The target was tRNA pseudouridine synthase C from Bacteroidota.

Target sequence: MCARVTSPAPKNSTEAGLQVLWADAHLLAVCKPAGMPVQPDPGGDPDLLTAVRTRHPGEAIGLPHRLDRPVSGVVLLARTAPALAALDRAFRERTVAKTYLAVVTGAVAGDLHLEHRLVHDARHRRARLAGDGILARIHVHPLHRGDRYTLVEVVPQGGAFHQIRAQLAAAGHAIKGDVKYGARRGERDRSIALHALRIALPHPFTGERLCVEAPLPGTPTWAPWRPASGA

Starting binder sequence: SVLDLLDEDDSPLFMHQVLWAAYVEVKKNAKSKELVEEAEEFMRKLNRVDFDDEDEARATFREYRKVAEEKMAR

Modelled complex:
Amino acid sequence: MCARVTSPAPKNSTEAGLQVLWADAHLLAVCKPAGMPVQPDPGGDPDLLTAVRTRHPGEAIGLPHRLDRPVSGVVLLARTAPALAALDRAFRERTVAKTYLAVVTGAVAGDLHLEHRLVHDARHRRARLAGDGILARIHVHPLHRGDRYTLVEVVPQGGAFHQIRAQLAAAGHAIKGDVKYGARRGERDRSIALHALRIALPHPFTGERLCVEAPLPGTPTWAPWRPASGA
Amino acid sequence: SVLDLLDEDDSPLFMHQVLWAAYVEVKKNAKSKELVEEAEEFMRKLNRVDFDDEDEARATFREYRKVAEEKMAR
């Protein structure tokens, strides 16, 4: 939960059809819906980066990190080149704290600390476990046990291609809907149950702690897992 | 110059974003419609680069960097 710094973002404001989570002269954070590419791809479907750039002609809108197409949640954008460079450095130096929610198959009874070596198989557009891969770590904390699934919090170190998806699957806990990594069925809307819940970092120009949180999607995939009202 | 942010070992994503910023600057400062149109053509080219082959993407972006430098000097 982002209890320290909440953006005075306009309530329910949108930009290019995307919910705005934080905005100032340097930065823009939006909530990406599942199914939208974060940047242009060969498929030509409307993407987040192009949509924001079209709304901001004359600004150097830049993307310092990515979310996979079926993943929902926080995307942080730079509005200027100095902001882009500062955010790029923050992601490279791992000063950005990222928290995800995932609905995974099976029971997760206690915390997991997963470590794997991953290779990006560009030809098949997937992560693959390999001894010569890049070391990747995630911490998994169970939040709520359902009948066939568990809601977990996932904190990655780094941001390797498909890291969370591959590591959860390797541990026997494929993400709901993630057929590429072993889920039995896709979701009807082609999403997977992985949500970039929160990004936190020192603001690159003011130094104040920035904490941006995206609400869970209002879709059938997430409905069983929303907190009870008034809790 | 915004291109001074680039290093040889930068990721393709960062290179792409810096080049975009360079062409935004070219358009903002351009003194002719021809230069604006040239910058816009290159911005369309940037959006067509496939990042899955990172080495090929980097080679393409190094070429595009040279074009950006030329246009910023005009």
């Amino acid at each position: 939960m982002c209890a320290r710094v909440t953006s005075p973002a306009p309530k329910n404001s949108t930009e290019a059809g995307l919910q705005v989570l934080w905005a100032d002269a340097h930065l823009l954070a939006v909530c990406k819906p599942a199914g939208m590419p974060v940047q242009p791809d060969p498929g030509g479907d409307p993407d987040l980066l192009t949509a924001v750039r079209t709304r901001h002609p004359g600004e150097a809108i830049g993307l310092p990190h990515r979310l996979d197409r079926p993943v929902s949640g926080v995307v942080l954008l730079a509005r200027t080149a100095p902001a882009l460079a500062a955010l790029d450095r923050a992601f490279r130096e791992r000063t950005v704290a990222k928290t995800y929610l995932a609905v995974v198959t099976g029971a997760v009874a206690g915390d997991l600390h997963l470590e794997h070596r991953l290779v990006h198989d560009a030809r098949h557009r997937r992560a693959r476990l390999a001894g010569d891969g890049i070391l990747a770590r995630i911490h998994v904390h169970p939040l709520h046990r359902g009948d066939r699934y568990t809601l977990v919090e996932v904190v990655p170190q780094g941001g390797a291609f498909h890291q969370i998806r591959a590591q959860l699957a390797a541990a026997g806990h494929a993400i709901k809907g993630d057929v590429k990594y072993g889920a039995r069925r896709g979701e009807r809307d082609r999403s997977i149950a992985l949500h970039a819940l929160r990004i936190a970092l020192p603001h690159p120009f003011t130094g104040e702690r920035l904490c941006v949180e995206a609400p869970l999607p209002g879709t059938p995939t997430w409905a069983p897992w929303r907190p009870a009202s008034g809790a | 110059s915004v291109l001074d942010l680039l290093d040889e070992d930068d990721s393709p994503l960062f290179m792409h974003q810096v080049l975009w910023a360079a062409y935004v600057e070219v358009k903002k400062n351009a003194k002719s419609k021809e230069l604006v149109e040239e910058a816009e053509e290159f911005m369309r080219k940037l959006n067509r680069v496939d990042f899955d082959d990172e080495d090929e993407a980097r080679a393409t972006f190094r070429e595009y960097r040279k074009v950006a430098e030329e246009k910023m000097a005009r």

All structures and binding outcomes described here were computed rather than measured.

The first candidate carried F14N, in the binder's first helix, where F14 had rested against L84, A85 and D88 on a target helix. With this change applied, predicted binding fell sharply. The binder could no longer be placed on the target with confidence. A small, polar asparagine probably could not replace the broad nonpolar face of the ring, and the starting sequence remained the working design.

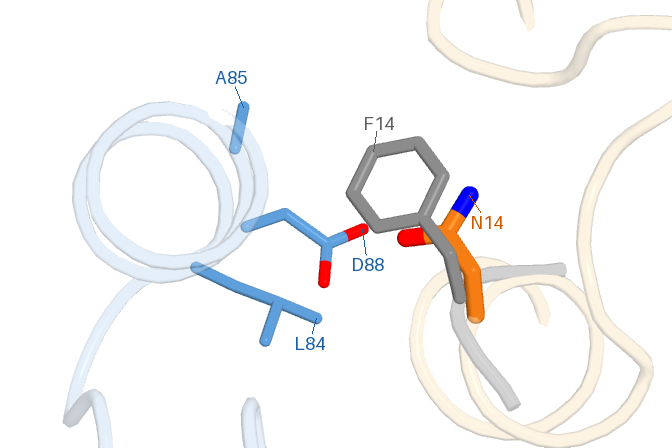
F14N is shown with the old side chain in gray, the new one in orange, and target residues L84, A85 and D88 in blue. Here and below, any dashes link polar atoms that lie close in one sampled model; the text counts only contacts that most of the models share.

F51L changed a binder loop residue whose ring had lain against target Q39. The binder's predicted hold tightened, and F51L entered the working design. The leucine leaned on target R66, and the binder shifted. Binder D10 gained a salt bridge to target R92, and backbone hydrogen bonds linked binder D9 and S11 to target R92 and D88, respectively. Meanwhile, binder L5 left target A85, and binder Q17 and W20 left target R53. The smaller side chain may have fitted more easily, though so many contacts moved that none could be singled out.

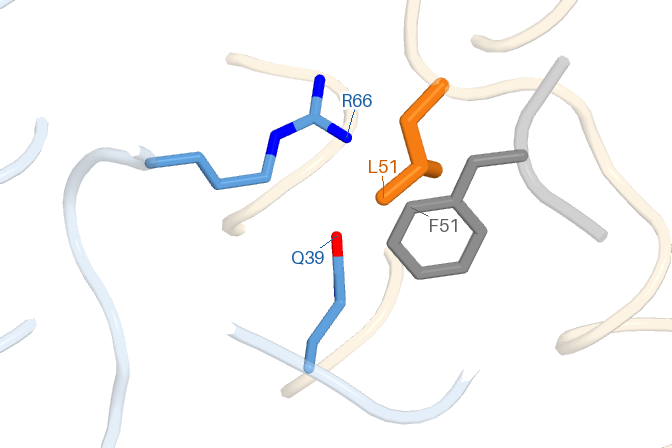
F51L is shown with target residues Q39 and R66.

L13H replaced a leucine in the first helix that had nestled along target loop residues L63, P64, H65 and R66. When it was introduced, computed binding declined, so the leucine stayed. Histidine kept only the contact with R66. The binder shifted, regaining its contacts with target A85 and R53 but losing those with R92. A flat, more polar ring was probably a poorer match for this loop than a greasy leucine.

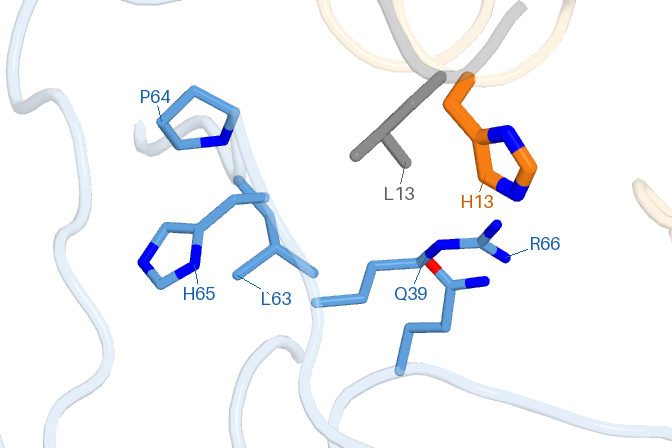
L13H is shown with target residues Q39, L63, P64, H65 and R66.

E56K reversed a charge in the binder's third helix, where the glutamate had made no lasting contact with the target. The change was predicted to enhance affinity and was carried forward. The lysine made no lasting contact either. Elsewhere, binder L5 returned to target A85 and binder Q17 and W20 to target R53, while binder D9 and S11 lost their hydrogen bonds to target R92 and D88. An indirect effect of charge was possible, but contacts at position 56 did not explain the gain.

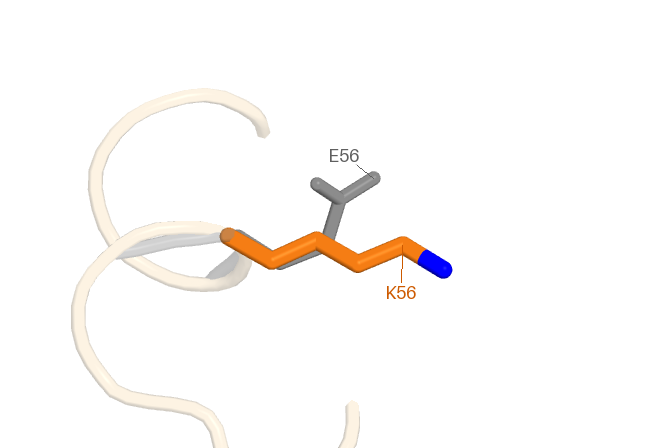
E56K is shown with the old binder laid onto the new pose and no target residue near enough to draw.

Q17V altered a glutamine in the first helix that had hydrogen-bonded to target R53 and the backbone of target L63, while touching G62, L63 and L84. Predicted affinity dropped steeply, and the change was set aside. No reliable bound arrangement emerged. Valine is shorter, has no side-chain group for hydrogen bonding and is less suited to a helix, so it probably removed a polar anchor.

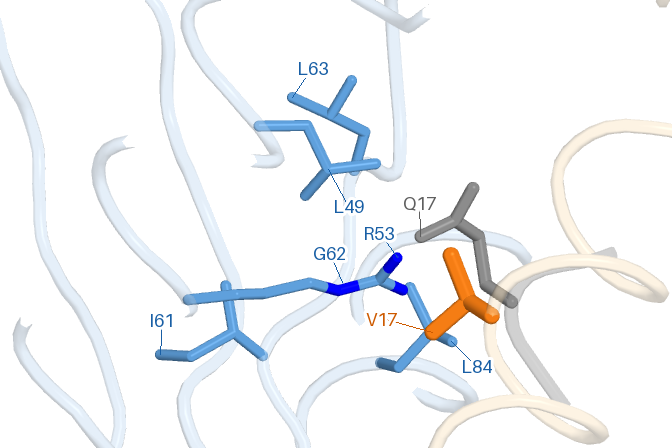
Q17V is shown with target residues L49, R53, I61, G62, L63 and L84.

D53N neutralized a binder loop aspartate that had no stable partner on the target. Against the working design, this candidate roughly tied on predicted binding and was not adopted. The asparagine also found no partner, suggesting that the charge at this position mattered little.

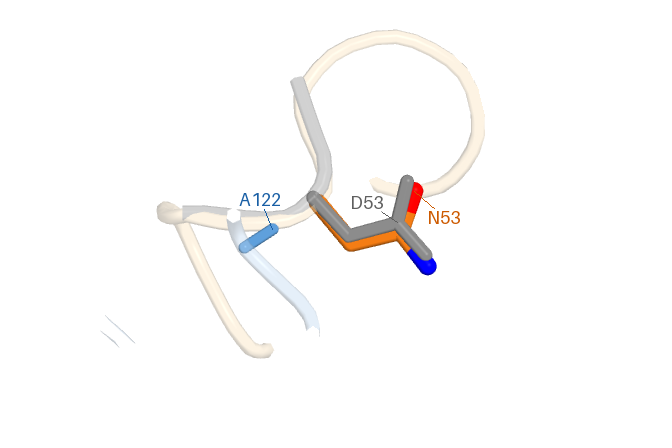
D53N is shown with target residue A122.

S11M lengthened a binder loop residue that had only grazed target D88. With methionine there, predicted binding went down, and the serine was retained. The new side chain formed no persistent contact. It may have left nonpolar surface exposed or disturbed the loop leading into the first helix, but the contacts gave little evidence for either idea.

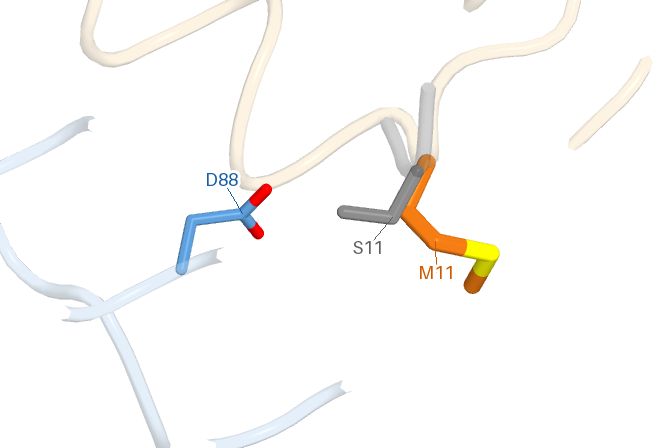
S11M is shown with target residue D88.

V24K put a positive charge in the first helix, where valine had brushed target G58 and E59. The modelled hold on the target loosened, so the valine stayed. Lysine formed no salt bridge with E59, nor any other lasting contact. The binder shifted, gaining hydrogen bonds to target R92, D88 and H120, while binder L5 lost target A85 and binder Q17 and W20 lost target R53. A compact nonpolar residue seemed to suit this spot better, even with an opposite charge nearby.

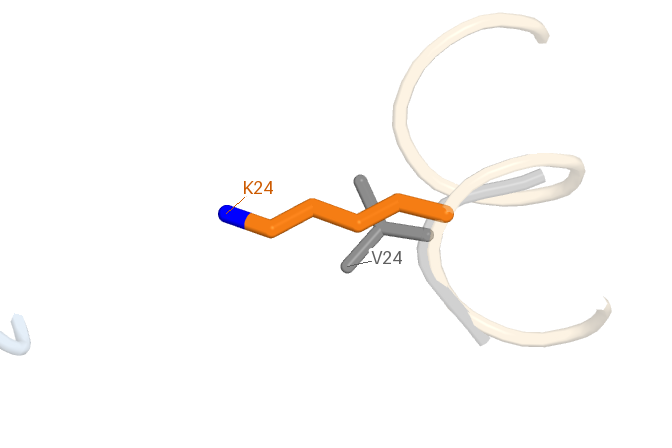
V24K is shown with the old binder laid onto the new pose and no target residue close enough to appear.

Y23M exchanged a tyrosine in the first helix that had not engaged the target in any sustained way. When it was introduced, computed binding improved, and it joined F51L+E56K in the working design. Methionine did not engage the target either, leaving the result unexplained by contacts. One possibility was that its flexible side chain fitted better among the binder's own helices.

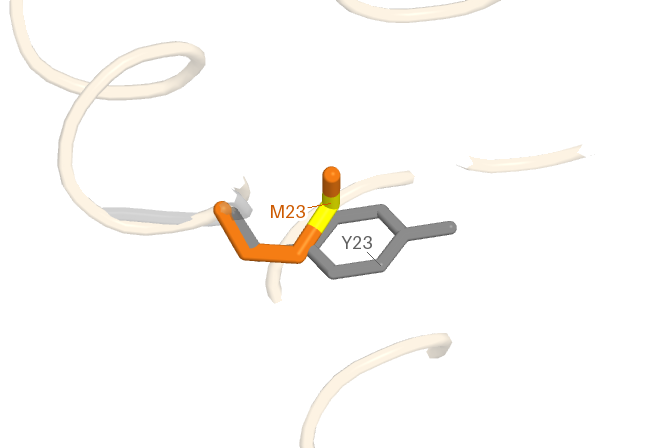
Y23M is shown with no target residue near enough to draw.

L13I swapped leucine for its isomer at a position then touching target L63, H65 and R66. This candidate was predicted to lower affinity greatly and was dropped. It yielded no trustworthy placement on the target. Because the two residues share their size and nonpolar character, shape was the likely cause: isoleucine branches next to the backbone, which may have crowded the helix or spoiled the fit against the target loop.

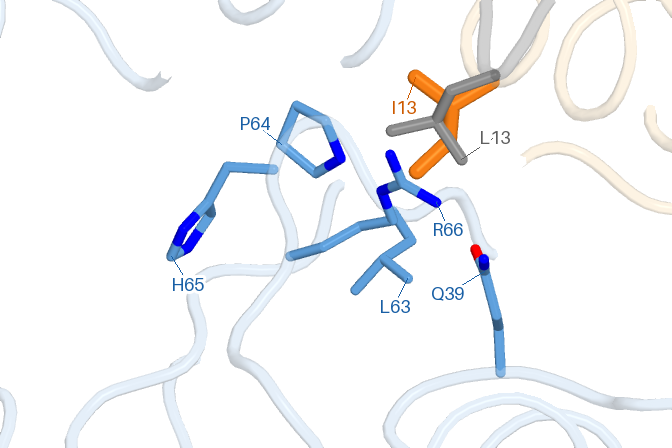
L13I is shown with target residues Q39, L63, P64, H65 and R66.

K45R kept the positive charge at a site in the second helix that had no regular contact with the target. It came out about level with the working design in predicted binding and was not kept. Arginine likewise found no partner. The salt bridge between binder D50 and target R125 disappeared without evident cost, suggesting that this pair was not essential by itself.

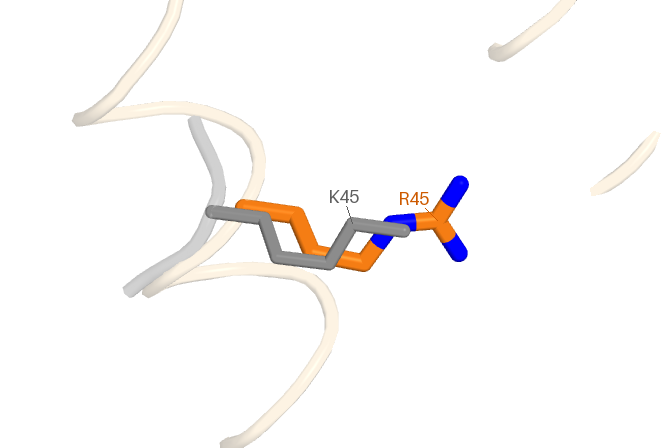
K45R is shown with no target residue close enough to appear.

L13Y placed a large aromatic side chain where leucine had met target L63, H65 and R66. With this change applied, predicted binding fell a long way, and leucine again stayed. Tyrosine touched only R66. Binder Q17 also lost its hydrogen bond to target R53, binder N47 its contact with target P40, and binder D50 its salt bridge to target R125. Taken with histidine and isoleucine, the result suggested that the site favored leucine's particular shape, which neither bulk nor nonpolar character could replace.

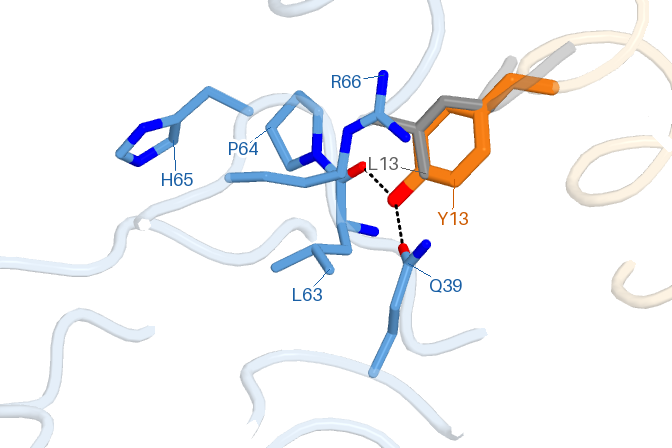
L13Y is shown with target residues Q39, L63, P64, H65 and R66.

D50G removed the binder loop side chain that had formed a salt bridge with target R125. The predicted hold weakened, and the aspartate was retained. Glycine made no stable contact, and nearby binder D52 lost a salt bridge to target R66 while settling against target A122. Since K45R had shed the D50 salt bridge without a clear penalty, the extra flexibility of glycine may have contributed along with the missing charge.

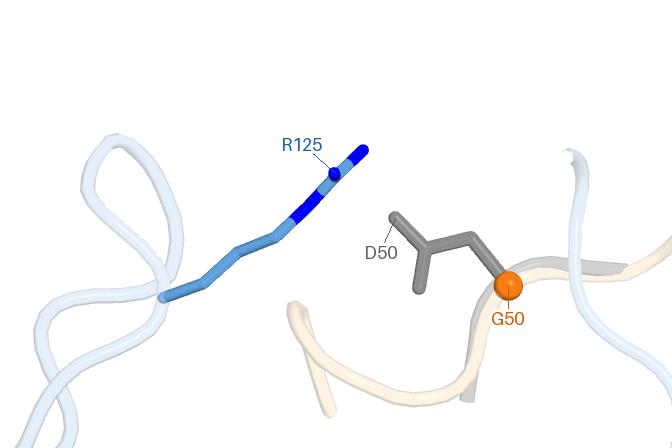
D50G is shown with target residue R125.

L51N put a polar amide in the same loop, where leucine by then only skimmed target Q39 and R66. When it was introduced, computed binding held about steady, and the working design stayed as it was. Asparagine skimmed the same residues, while binder D52 traded its salt bridge with target R66 for contact with target A122. Position 51 apparently did not need to be nonpolar.

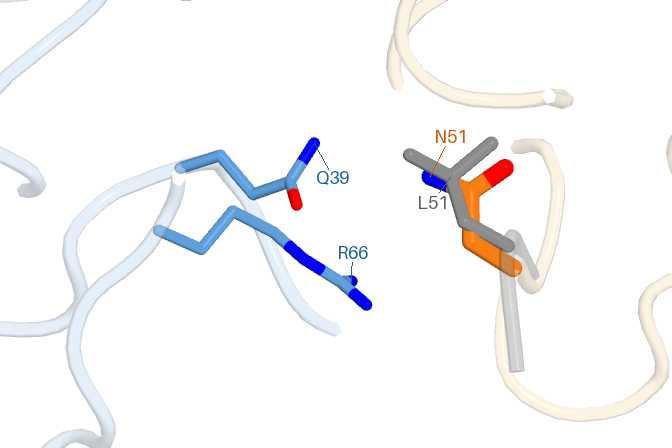
L51N is shown with target residues Q39 and R66.

L51T replaced that same leucine, with its light touch on target Q39 and R66, by a small residue bearing a hydroxyl. The change was predicted to roughly preserve affinity and was not carried forward. Threonine hydrogen-bonded to R66, but an exposed bond competes with water and may have added little. With leucine, asparagine and threonine performing alike, the earlier benefit of F51L plausibly came from removing the bulky ring.

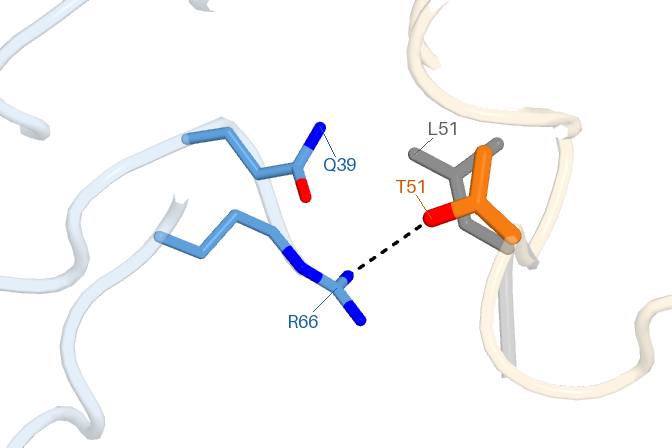
L51T is shown with target residues Q39 and R66.

H16Q changed a histidine in the first helix that had made only glancing contact with target R53. Against the working design, it won on predicted binding and was adopted. Glutamine formed a hydrogen bond to target Q39, although binder D52 lost its salt bridge to target R66. The flexible amide probably reached a polar partner that the rigid ring could not.

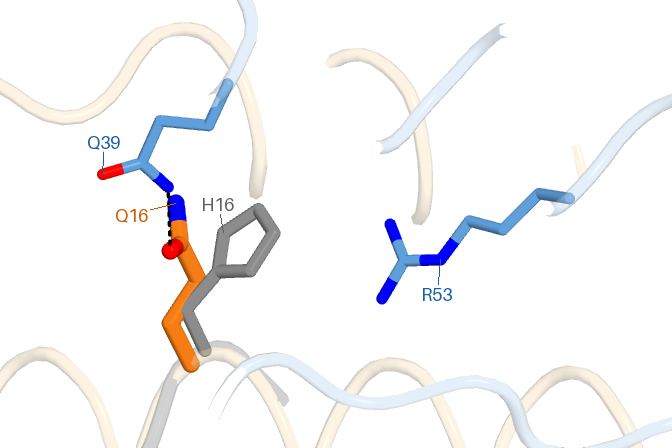
H16Q is shown with target residues Q39 and R53.

The best design overall carried H16Q+Y23M+F51L+E56K. It ranked far above the start in predicted binding, and its interface was modelled with confidence.

Final binder sequence: SVLDLLDEDDSPLFMQQVLWAAMVEVKKNAKSKELVEEAEEFMRKLNRVDLDDEDKARATFREYRKVAEEKMAR

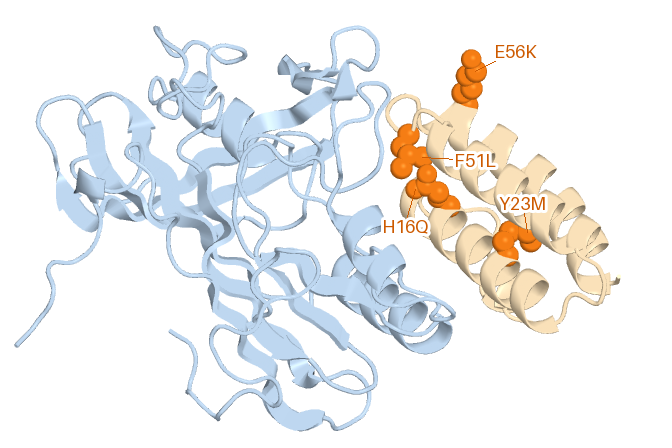
The whole final complex is shown with the target in pale blue, the binder in pale orange, and the side chains that differ from the start as orange spheres.

The predictions favored a binder whose first helix carried the interface through three positions. They favored leucine at 13, fitted along target L63 to R66; phenylalanine at 14, covering target L84, A85 and D88; and glutamine at 17, hydrogen-bonding to target R53 and the backbone of L63. Glutamine at 16 added a polar link to target Q39. Around this core, binder L5 lay against target A81 and A85, W20 against target R53 and A60, and N47 against target P40, though these were never varied.

At the edges, the predictions favored a compact valine at 24 beside target G58, aspartate at 50 joining binder D52 in pairing with target R125, and a modestly sized residue at 51, polar or not. They also preferred methionine at 23 and lysine at 56, for reasons the contacts did not reveal. They weighed against rings or branching near the backbone at 13, a small polar residue at 14, and a short nonpolar one at 17, as well as methionine at 11, lysine at 24, glycine at 50 and phenylalanine at 51.